A tyrosine at the end of a helix, with hydrophobic and acidic residues nearby, distinguishes one surface of the target, a CRM domain-containing protein from Thermofilaceae. The binder was a 122-residue nanobody (VHH). All structures and binding effects described here were predicted by computation rather than measured.

Target sequence: MRGGSRLRKLLRLPQGFITARTTSQTMSSSVFQRKDVPVVNVGKKGLDEGVIEEINNILESRGIVKVKLLKNFRETYGLSPEEVAVIISQRLGAEILGVRGFVIAFRKRRAA

Starting nanobody: QVQLVESGGGLVQAGASLRLSCAASGSISSGIYKNMGWYRQAPGKQRELVAAINLGSGYTNYADSVKGRFTISRDRAKNMVYLQMNSLKPEDTAVYYCNFLEYVNYRLVHSWGQGTQVTVSS

A model of the two together, with the target as the first chain:
């Protein structure tokens, strides 16, 4: 099932759209297969300052991060992974690489 | 703080339509990311998302059980959100809650309405 049009619409706010630009789940899937990408788990505390700073520190040091939405986060807040991706991208200026299940991949935004 | 007032609930026959409305009012929000939407709770069940709309982008999100039957829309000028519910089924029977969600000061903050009953009889 393709969710590309929903993701494109959600991601049109101030940054590039991964699905609009890549058009292929293969590129999104490839980042999700990599074991060397650090993972930040997000639980019932939500997107608090500690979680946001951890994500930011990884983006600054490694250039790439995965964010996994735990069951208790999803039950507490009712947000889709696409919505969480927009929040984090807007807060940190990070580029969204894609969403697979309840895992979101981000890359450090490149200058011009 | 946002205050939410729902209207439009009622008792209808299976196959009928209803339109729910939610008016949002209250203090100025400085938050990043603002959503309005509808959740529902049937007796003995947990509250579940029905539909949501992002107030900036207009992106919509629907529960699978209502796709193709329900439509969320908004009037930006009036801070109103609507849920058009078509082809209602008995399993749609629930209390429907309007919801406002924002991200402010590193916190996801929900505001809830009081709820409106929707009952669908066969």
């Amino acid at each position: 099932m393709r969710g590309g049009s929903r993701l494109r619409k959600l991601l049109r706010l101030p940054q590039g759209f991964i699905t609009a630009r890549t058009t292929s789940q293969t590129m999104s899937s490839s980042v999700f297969q990599r074991k060397d990408v650090p993972v930040v788990n997000v639980g019932k505390k939500g997107l608090d300052e500690g979680v946001i700073e951890e994500i930011n520190n990884i983006l600054e040091s490694r250039g790439i991060v995965k964010v996994k939405l735990l069951k208790n986060f999803r039950e507490t807040y009712g947000l889709s992974p696409e919505e969480v991706a927009v929040i984090i991208s807007q807060r940190l200026g990070a580029e969204i690489l894609g969403v697979r299940g309840f895992v979101i991949a981000f890359r450090k935004r490149r200058a011009a | 703080q946002v205050q939410l007032v729902e209207s439009g609930g009622g008792l209808v026959q299976a196959g009928a339509s209803l339109r729910l409305s939610c008016a949002a009012s209250g203090s100025i929000s400085s938050g990043i990311y603002k959503n309005m939407g509808w959740y529902r709770q049937a007796p003995g069940k947990q509250r579940e998302l029905v539909a949501a709309i992002n107030l900036g982008s207009g992106y919509t999100n629907y529960a699978d059980s209502v796709k193709g039957r329900f439509t969320i829309s908004r009037d930006r000028a009036k801070n109103m959100v609507y849920l058009q519910m078509n082809s209602l089924k008995p399993e749609d029977t629930a209390v429907y809650y309007c919801n406002f969600l924002e991200y402010v000061n590193y916190r996801l903050v929900h505001s809830w309405g009081q709820g409106t009953q929707v009952t669908v009889s066969s």

Residues are numbered sequentially along each chain, not by an antibody scheme. Each round was compared with the parent sequence, the best design up to that point.

## Round 1: N61→T/Y103→M

With N61→T/Y103→M, the binder was predicted to bind less readily. Neither it nor the starting design could be placed reliably on the target, so contacts could not explain the effect of these CDR2 and CDR3 replacements.

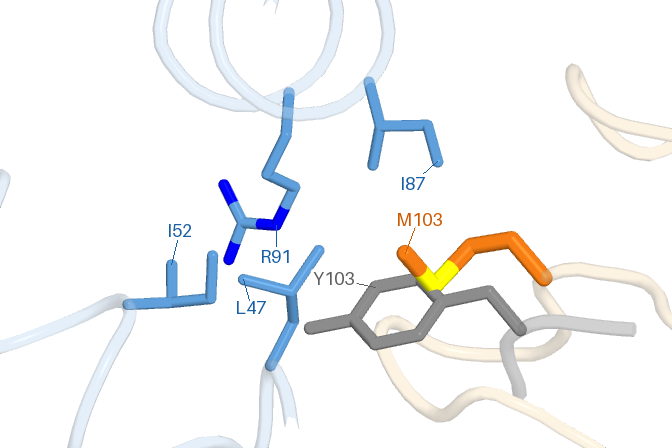
Y103→M is shown with target L47, I52, I87 and R91, with the old side chain gray, the new one orange and target residues blue. Each close-up shows one of several predicted models, with close polar atoms joined by dashes; only those that persist from model to model count as bonds in the text.

## Round 2: Y33→K

Judged against the parent sequence, the Y33→K variant had a looser predicted hold. A flexible cation replaced an aromatic ring in CDR1, but the binding geometry was uncertain with either.

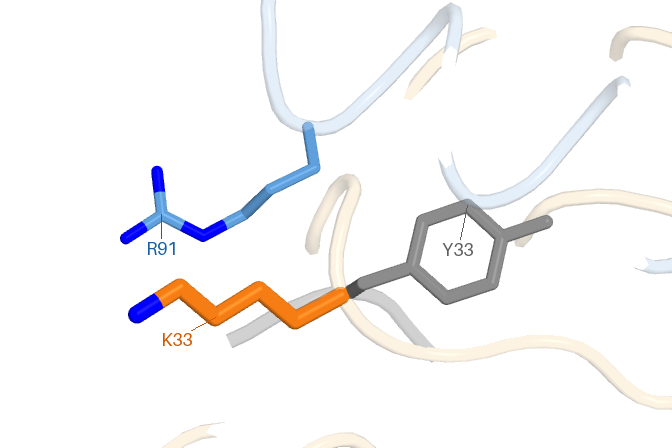
Y33→K is shown with target R91, the old binder laid onto the new pose.

## Round 3: N35→I

N35→I produced looser modelled binding than the parent sequence. Making this polar CDR1 position hydrophobic left the nanobody without a defined placement.

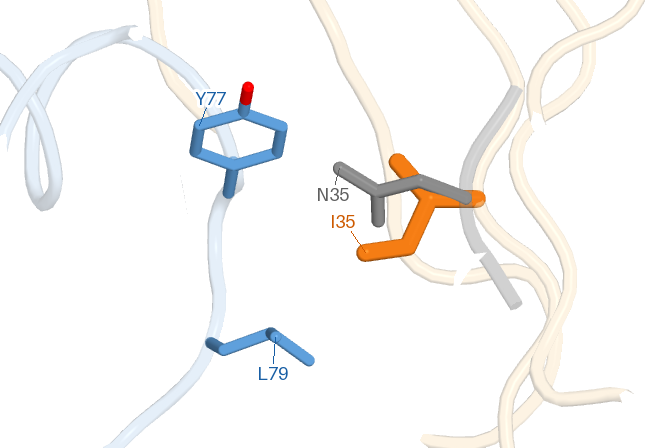
N35→I is shown with target Y77 and L79, the old binder laid onto the new pose.

## Round 4: L108→V

The predicted effect of L108→V on binding was detrimental. Valine shortened this CDR3 side chain, but no dependable contacts were available to interpret the loss.

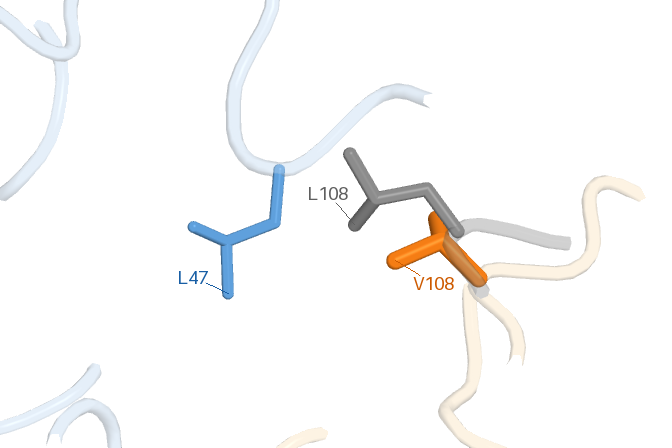
L108→V is shown with target L47, the old binder laid onto the new pose.

## Round 5: N61→I/L108→I

Once N61→I/L108→I was introduced, the computed interaction weakened. The complex stayed unresolved with these β-branched residues in CDR2 and CDR3, and the starting design remained the parent sequence.

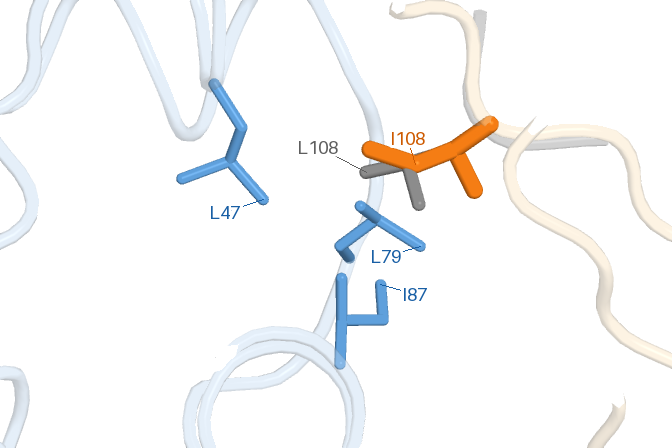
L108→I is shown with target L47, L79 and I87, the old binder laid onto the new pose.

## Round 6: N35→R/Y59→I

The binder carrying N35→R/Y59→I outperformed the parent sequence in predicted binding. A defined complex emerged, in which R35 of CDR1 formed a salt bridge with target E83, while I59 of CDR2 made no consistent contact. Charge pairing may have helped orient the nanobody, although neither replacement was tested alone. Both were carried forward.

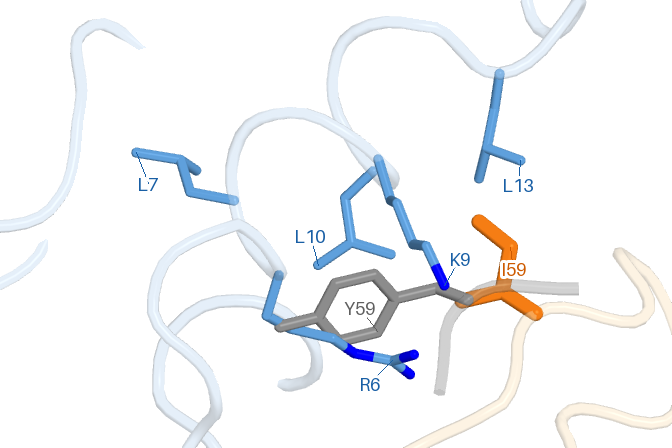
Y59→I is shown with target R6, L7, K9, L10 and L13.

## Round 7: Y103→F

With Y103→F, the binder was predicted to bind far less readily. In the parent sequence, Y103 of CDR3 lay against target L47 and I87 and hydrogen-bonded to the L47 backbone. Phenylalanine kept the ring, yet the binder lost its defined placement, suggesting that the hydroxyl anchored the loop.

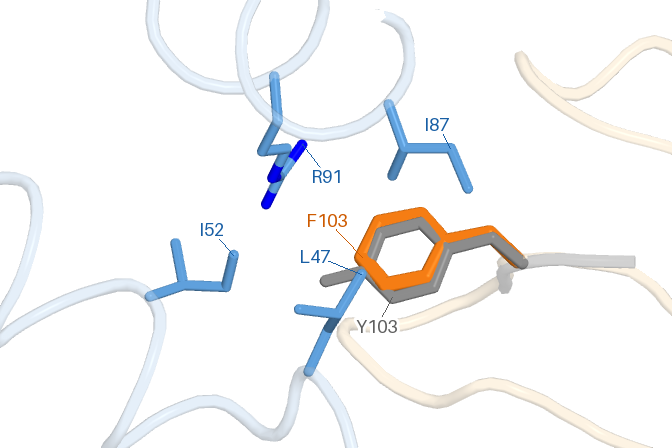
Y103→F is shown with target L47, I52, I87 and R91.

## Round 8: Y103→M

Against the parent sequence, the Y103→M variant's modelled hold was far looser. Methionine offered neither the ring that met target L47 and I87 nor the hydroxyl, and no reliable complex formed. Hydrophobicity alone appeared insufficient here.

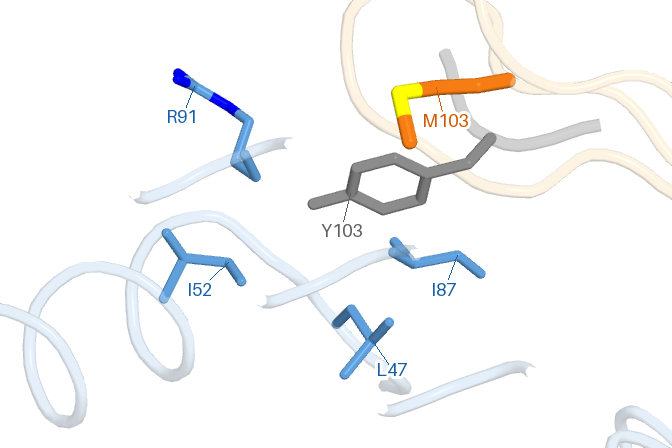
Y103→M is shown with target L47, I52, I87 and R91, the variant laid onto the earlier design's pose.

## Round 9: L108→M

L108→M produced much tighter predicted binding and was carried forward. Binder L108 had contacted target L47, F73, Y77 and L79; methionine kept these and also reached G46. The nanobody shifted, so that its Y33 hydrogen-bonded to target Q90 and its I32 moved from target R91 to E83. Binder R35 traded its salt bridge for a hydrogen bond to the target Y77 backbone, while binder H110 lost its bond to that backbone. The flexible side chain may have suited this hydrophobic patch, but the gain could also have come from the wider rearrangement.

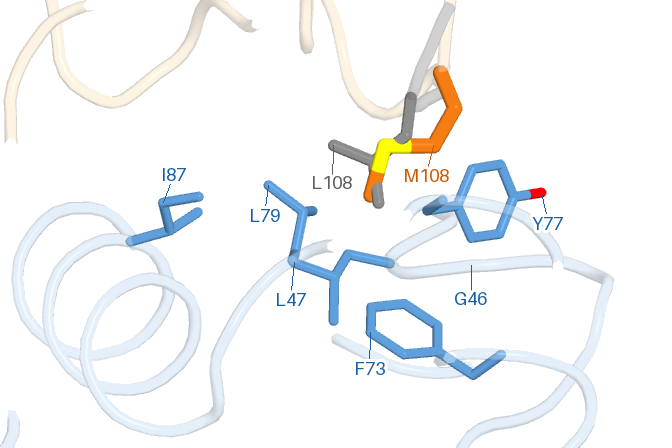
L108→M is shown with target G46, L47, F73, Y77, L79 and I87.

## Round 10: G31→N/M108→L

The computed effect of G31→N/M108→L on binding was favorable, and the variant became the parent sequence. The restored leucine contacted target F73, Y77 and L79 but not G46 or L47. Binder I32 moved from target E83 to Q90, and framework Y39 gained a hydrogen bond to the target Y77 backbone. Binder Y33 lost its bond to target Q90, and binder R35 its packing against Y77.

This design differed from that of round 6 only by G31→N, which pointed to asparagine as the source of the net gain. Position 31 in CDR1 had no persistent target contact before or after, so an influence on loop shape was plausible but unproven.

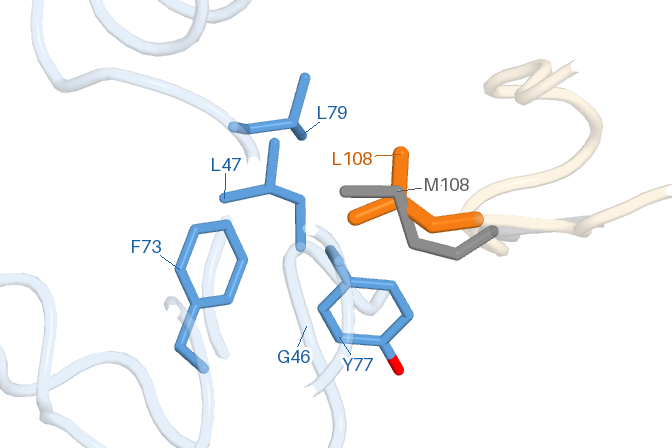
M108→L is shown with target G46, L47, F73, Y77 and L79.

## Round 11: Y103→E/Y106→M

Once Y103→E/Y106→M was introduced, the predicted interaction weakened sharply. In CDR3, Y103 had engaged target L47, I87 and R91, and Y106 had covered target D48, E49, I52 and R91. The variant could not be positioned reliably. Losing both rings and bringing a charge to a largely hydrophobic surface were likely causes, though their shares could not be separated.

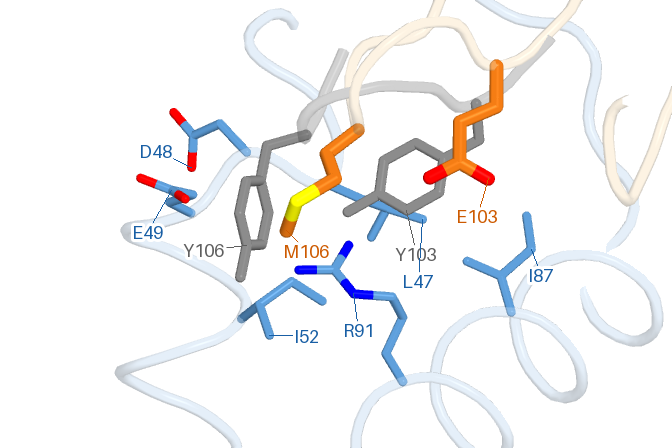
Y103→E/Y106→M is shown with target L47, D48, E49, I52, I87 and R91.

## Round 12: L101→V/L108→Y

The binder carrying L101→V/L108→Y fell far short of the parent sequence in modelled binding. In CDR3, L101 had rested on target Y77 and L79, whereas the shorter valine made no lasting contact. Binder Y108 retained target Y77 and L79 but lost F73. The nanobody shifted, gaining hydrogen bonds from its Y33 and N54 to target Q90 and E83, but losing those from its R35 and Y39 to the target backbone at G78 and Y77. The patch seemed sensitive to side-chain size.

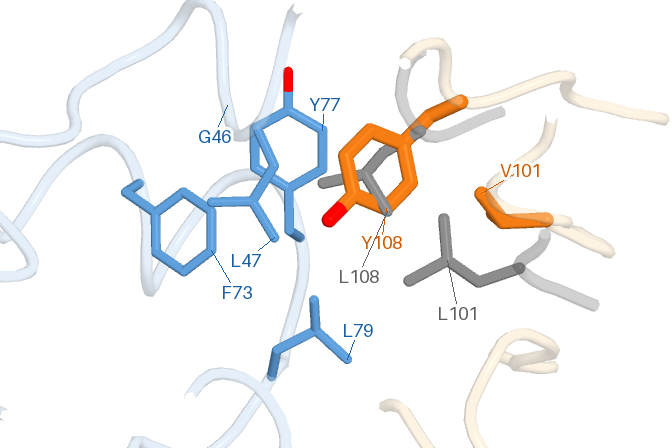
L101→V/L108→Y is shown with target G46, L47, F73, Y77 and L79.

## Round 13: Y33→V/H110→F

Y33→V/H110→F produced far looser computed binding than the parent sequence. Valine at binder position 33 kept target I87 but no longer reached R91. H110 of CDR3 had lain against target Y77 and hydrogen-bonded to the T76 backbone; phenylalanine, lacking a side-chain donor, only grazed Y77. Binder I32 also lost target V86. Either replacement could have driven the decline.

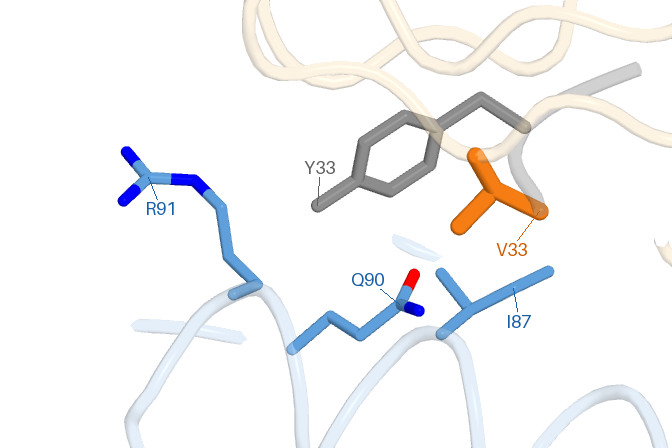
Y33→V is shown with target I87, Q90 and R91.

## Round 14: Y33→V/R35→N

The predicted effect of Y33→V/R35→N on binding was strongly detrimental. Binder V33 again lost target R91. Binder R35 had hydrogen-bonded to the backbone of target Y77 and G78, whereas asparagine, perhaps too short for this, bonded to E83. New contacts from binder Y39 to the target T76 backbone and from binder I59 to target L10 did not compensate.

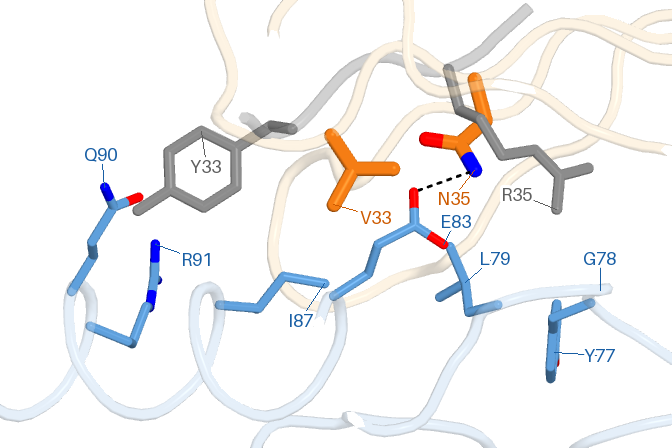
Y33→V/R35→N is shown with target Y77, G78, L79, E83, I87, Q90 and R91.

## Round 15: I32→G/I59→Y

Once I32→G/I59→Y was introduced, the modelled interaction weakened greatly. Glycine removed the CDR1 side chain that had met target V86 and Q90. Binder I59 lay against target E82 and E83 in the parent sequence, but tyrosine contacted target R6 instead. Although binder Y33 gained contacts with target L79 and E83, these apparently did not offset the packing lost along the helix.

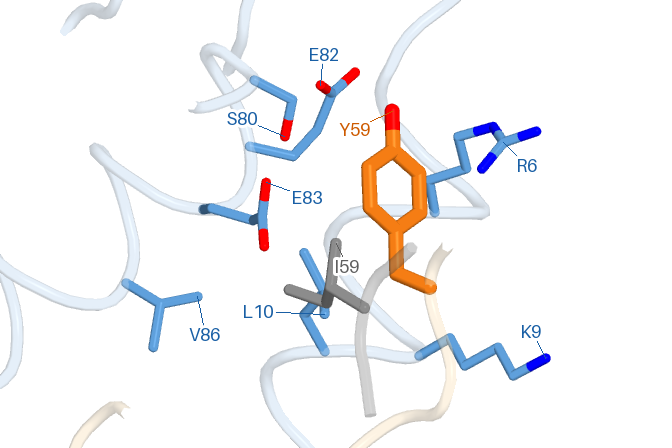
I59→Y is shown with target R6, K9, L10, S80, E82, E83 and V86.

## Round 16: R35→V/Y103→M

The binder carrying R35→V/Y103→M greatly underperformed the parent sequence in predicted binding. Neither new side chain could reproduce the hydrogen bonds to the target backbone at Y77, G78 and L47, and the placement became uncertain. Y103→M alone had been very damaging in round 8, so the contribution of R35→V was unclear.

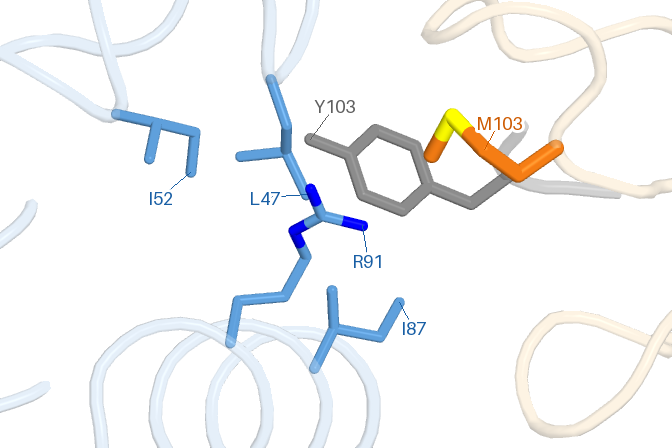
Y103→M is shown with target L47, I52, I87 and R91, the variant laid onto the earlier design's pose.

## Round 17: R35→L/H110→S

With R35→L/H110→S, the binder was expected to bind far less readily. The original residues had together hydrogen-bonded to the target backbone from T76 to G78. A leucine side chain cannot do so and serine has little reach, which may explain why no well-defined complex remained.

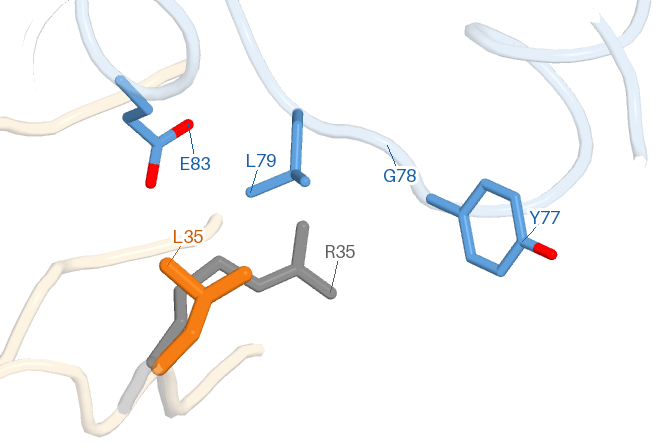
R35→L is shown with target Y77, G78, L79 and E83, the variant laid onto the earlier design's pose.

## Round 18: L101→Q

Judged against the parent sequence, the L101→Q variant's predicted hold was far looser. A polar amide replaced the leucine that had sat on target Y77 and L79, and the binding geometry became uncertain. Together with round 12, this suggested a need for both hydrophobicity and sufficient length.

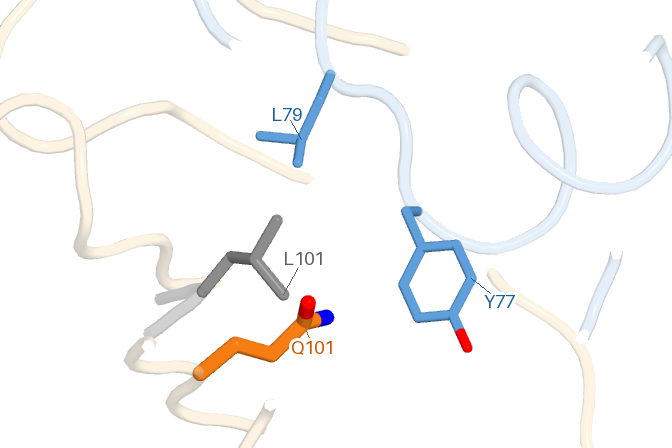
L101→Q is shown with target Y77 and L79.

## Round 19: I59→D/L108→A

I59→D/L108→A produced much looser modelled binding, with no dependable placement. Aspartate may have been repelled by target E82 and E83, which isoleucine had contacted, while alanine was probably too small to cover target F73, Y77 and L79. The two effects were not isolated.

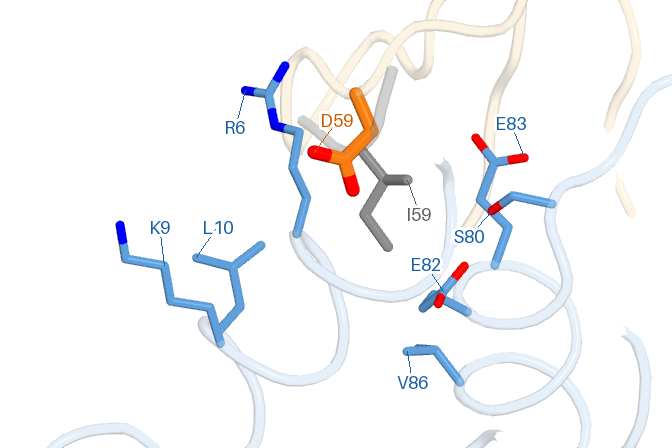
I59→D is shown with target R6, K9, L10, S80, E82, E83 and V86.

## Final design and interface preferences

The best design was that of round 10, which carried G31→N/N35→R/Y59→I. It was predicted to bind far better than the starting nanobody, through a confidently modelled interface.

Final sequence: QVQLVESGGGLVQAGASLRLSCAASGSISSNIYKRMGWYRQAPGKQRELVAAINLGSGITNYADSVKGRFTISRDRAKNMVYLQMNSLKPEDTAVYYCNFLEYVNYRLVHSWGQGTQVTVSS

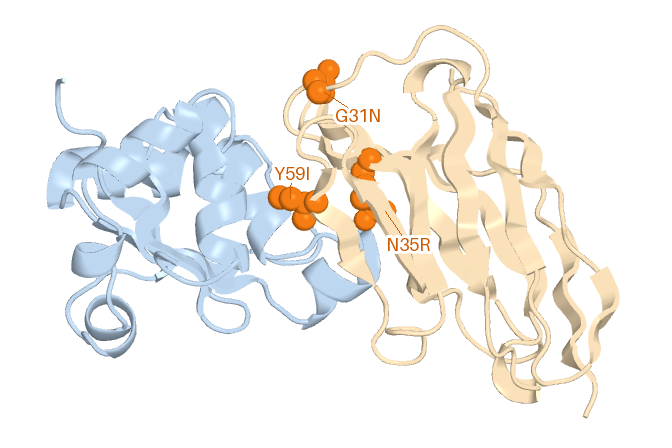
The final complex is shown with the target pale blue, the binder pale orange and the side chains that differ from the start as orange spheres.

The predictions favored a binder that covered the hydrophobic surface around target Y77 and L79 while hydrogen-bonding to the neighboring backbone. Leucine at binder position 101 and leucine or methionine at 108 supplied the packing. Binder R35, Y39, N61 and H110 supplied the bonds along target T76 to G78, and framework L49 rested on G78.

The clearest preference was for tyrosine at binder position 103, where even phenylalanine was a poor substitute. Binder Y106, Y33, I32 and I59 extended the interface over the target helices, although their support came mainly from paired replacements. Asparagine at position 31 appeared to help indirectly.

The predictions argued against losing the hydroxyl at 103 or making 101 polar. Less directly, they disfavored smaller residues at 32, 33 and 101, small, β-branched or aromatic residues at 108, an acid at 59, and replacements at 35 or 110 that gave up hydrogen bonds to the target backbone.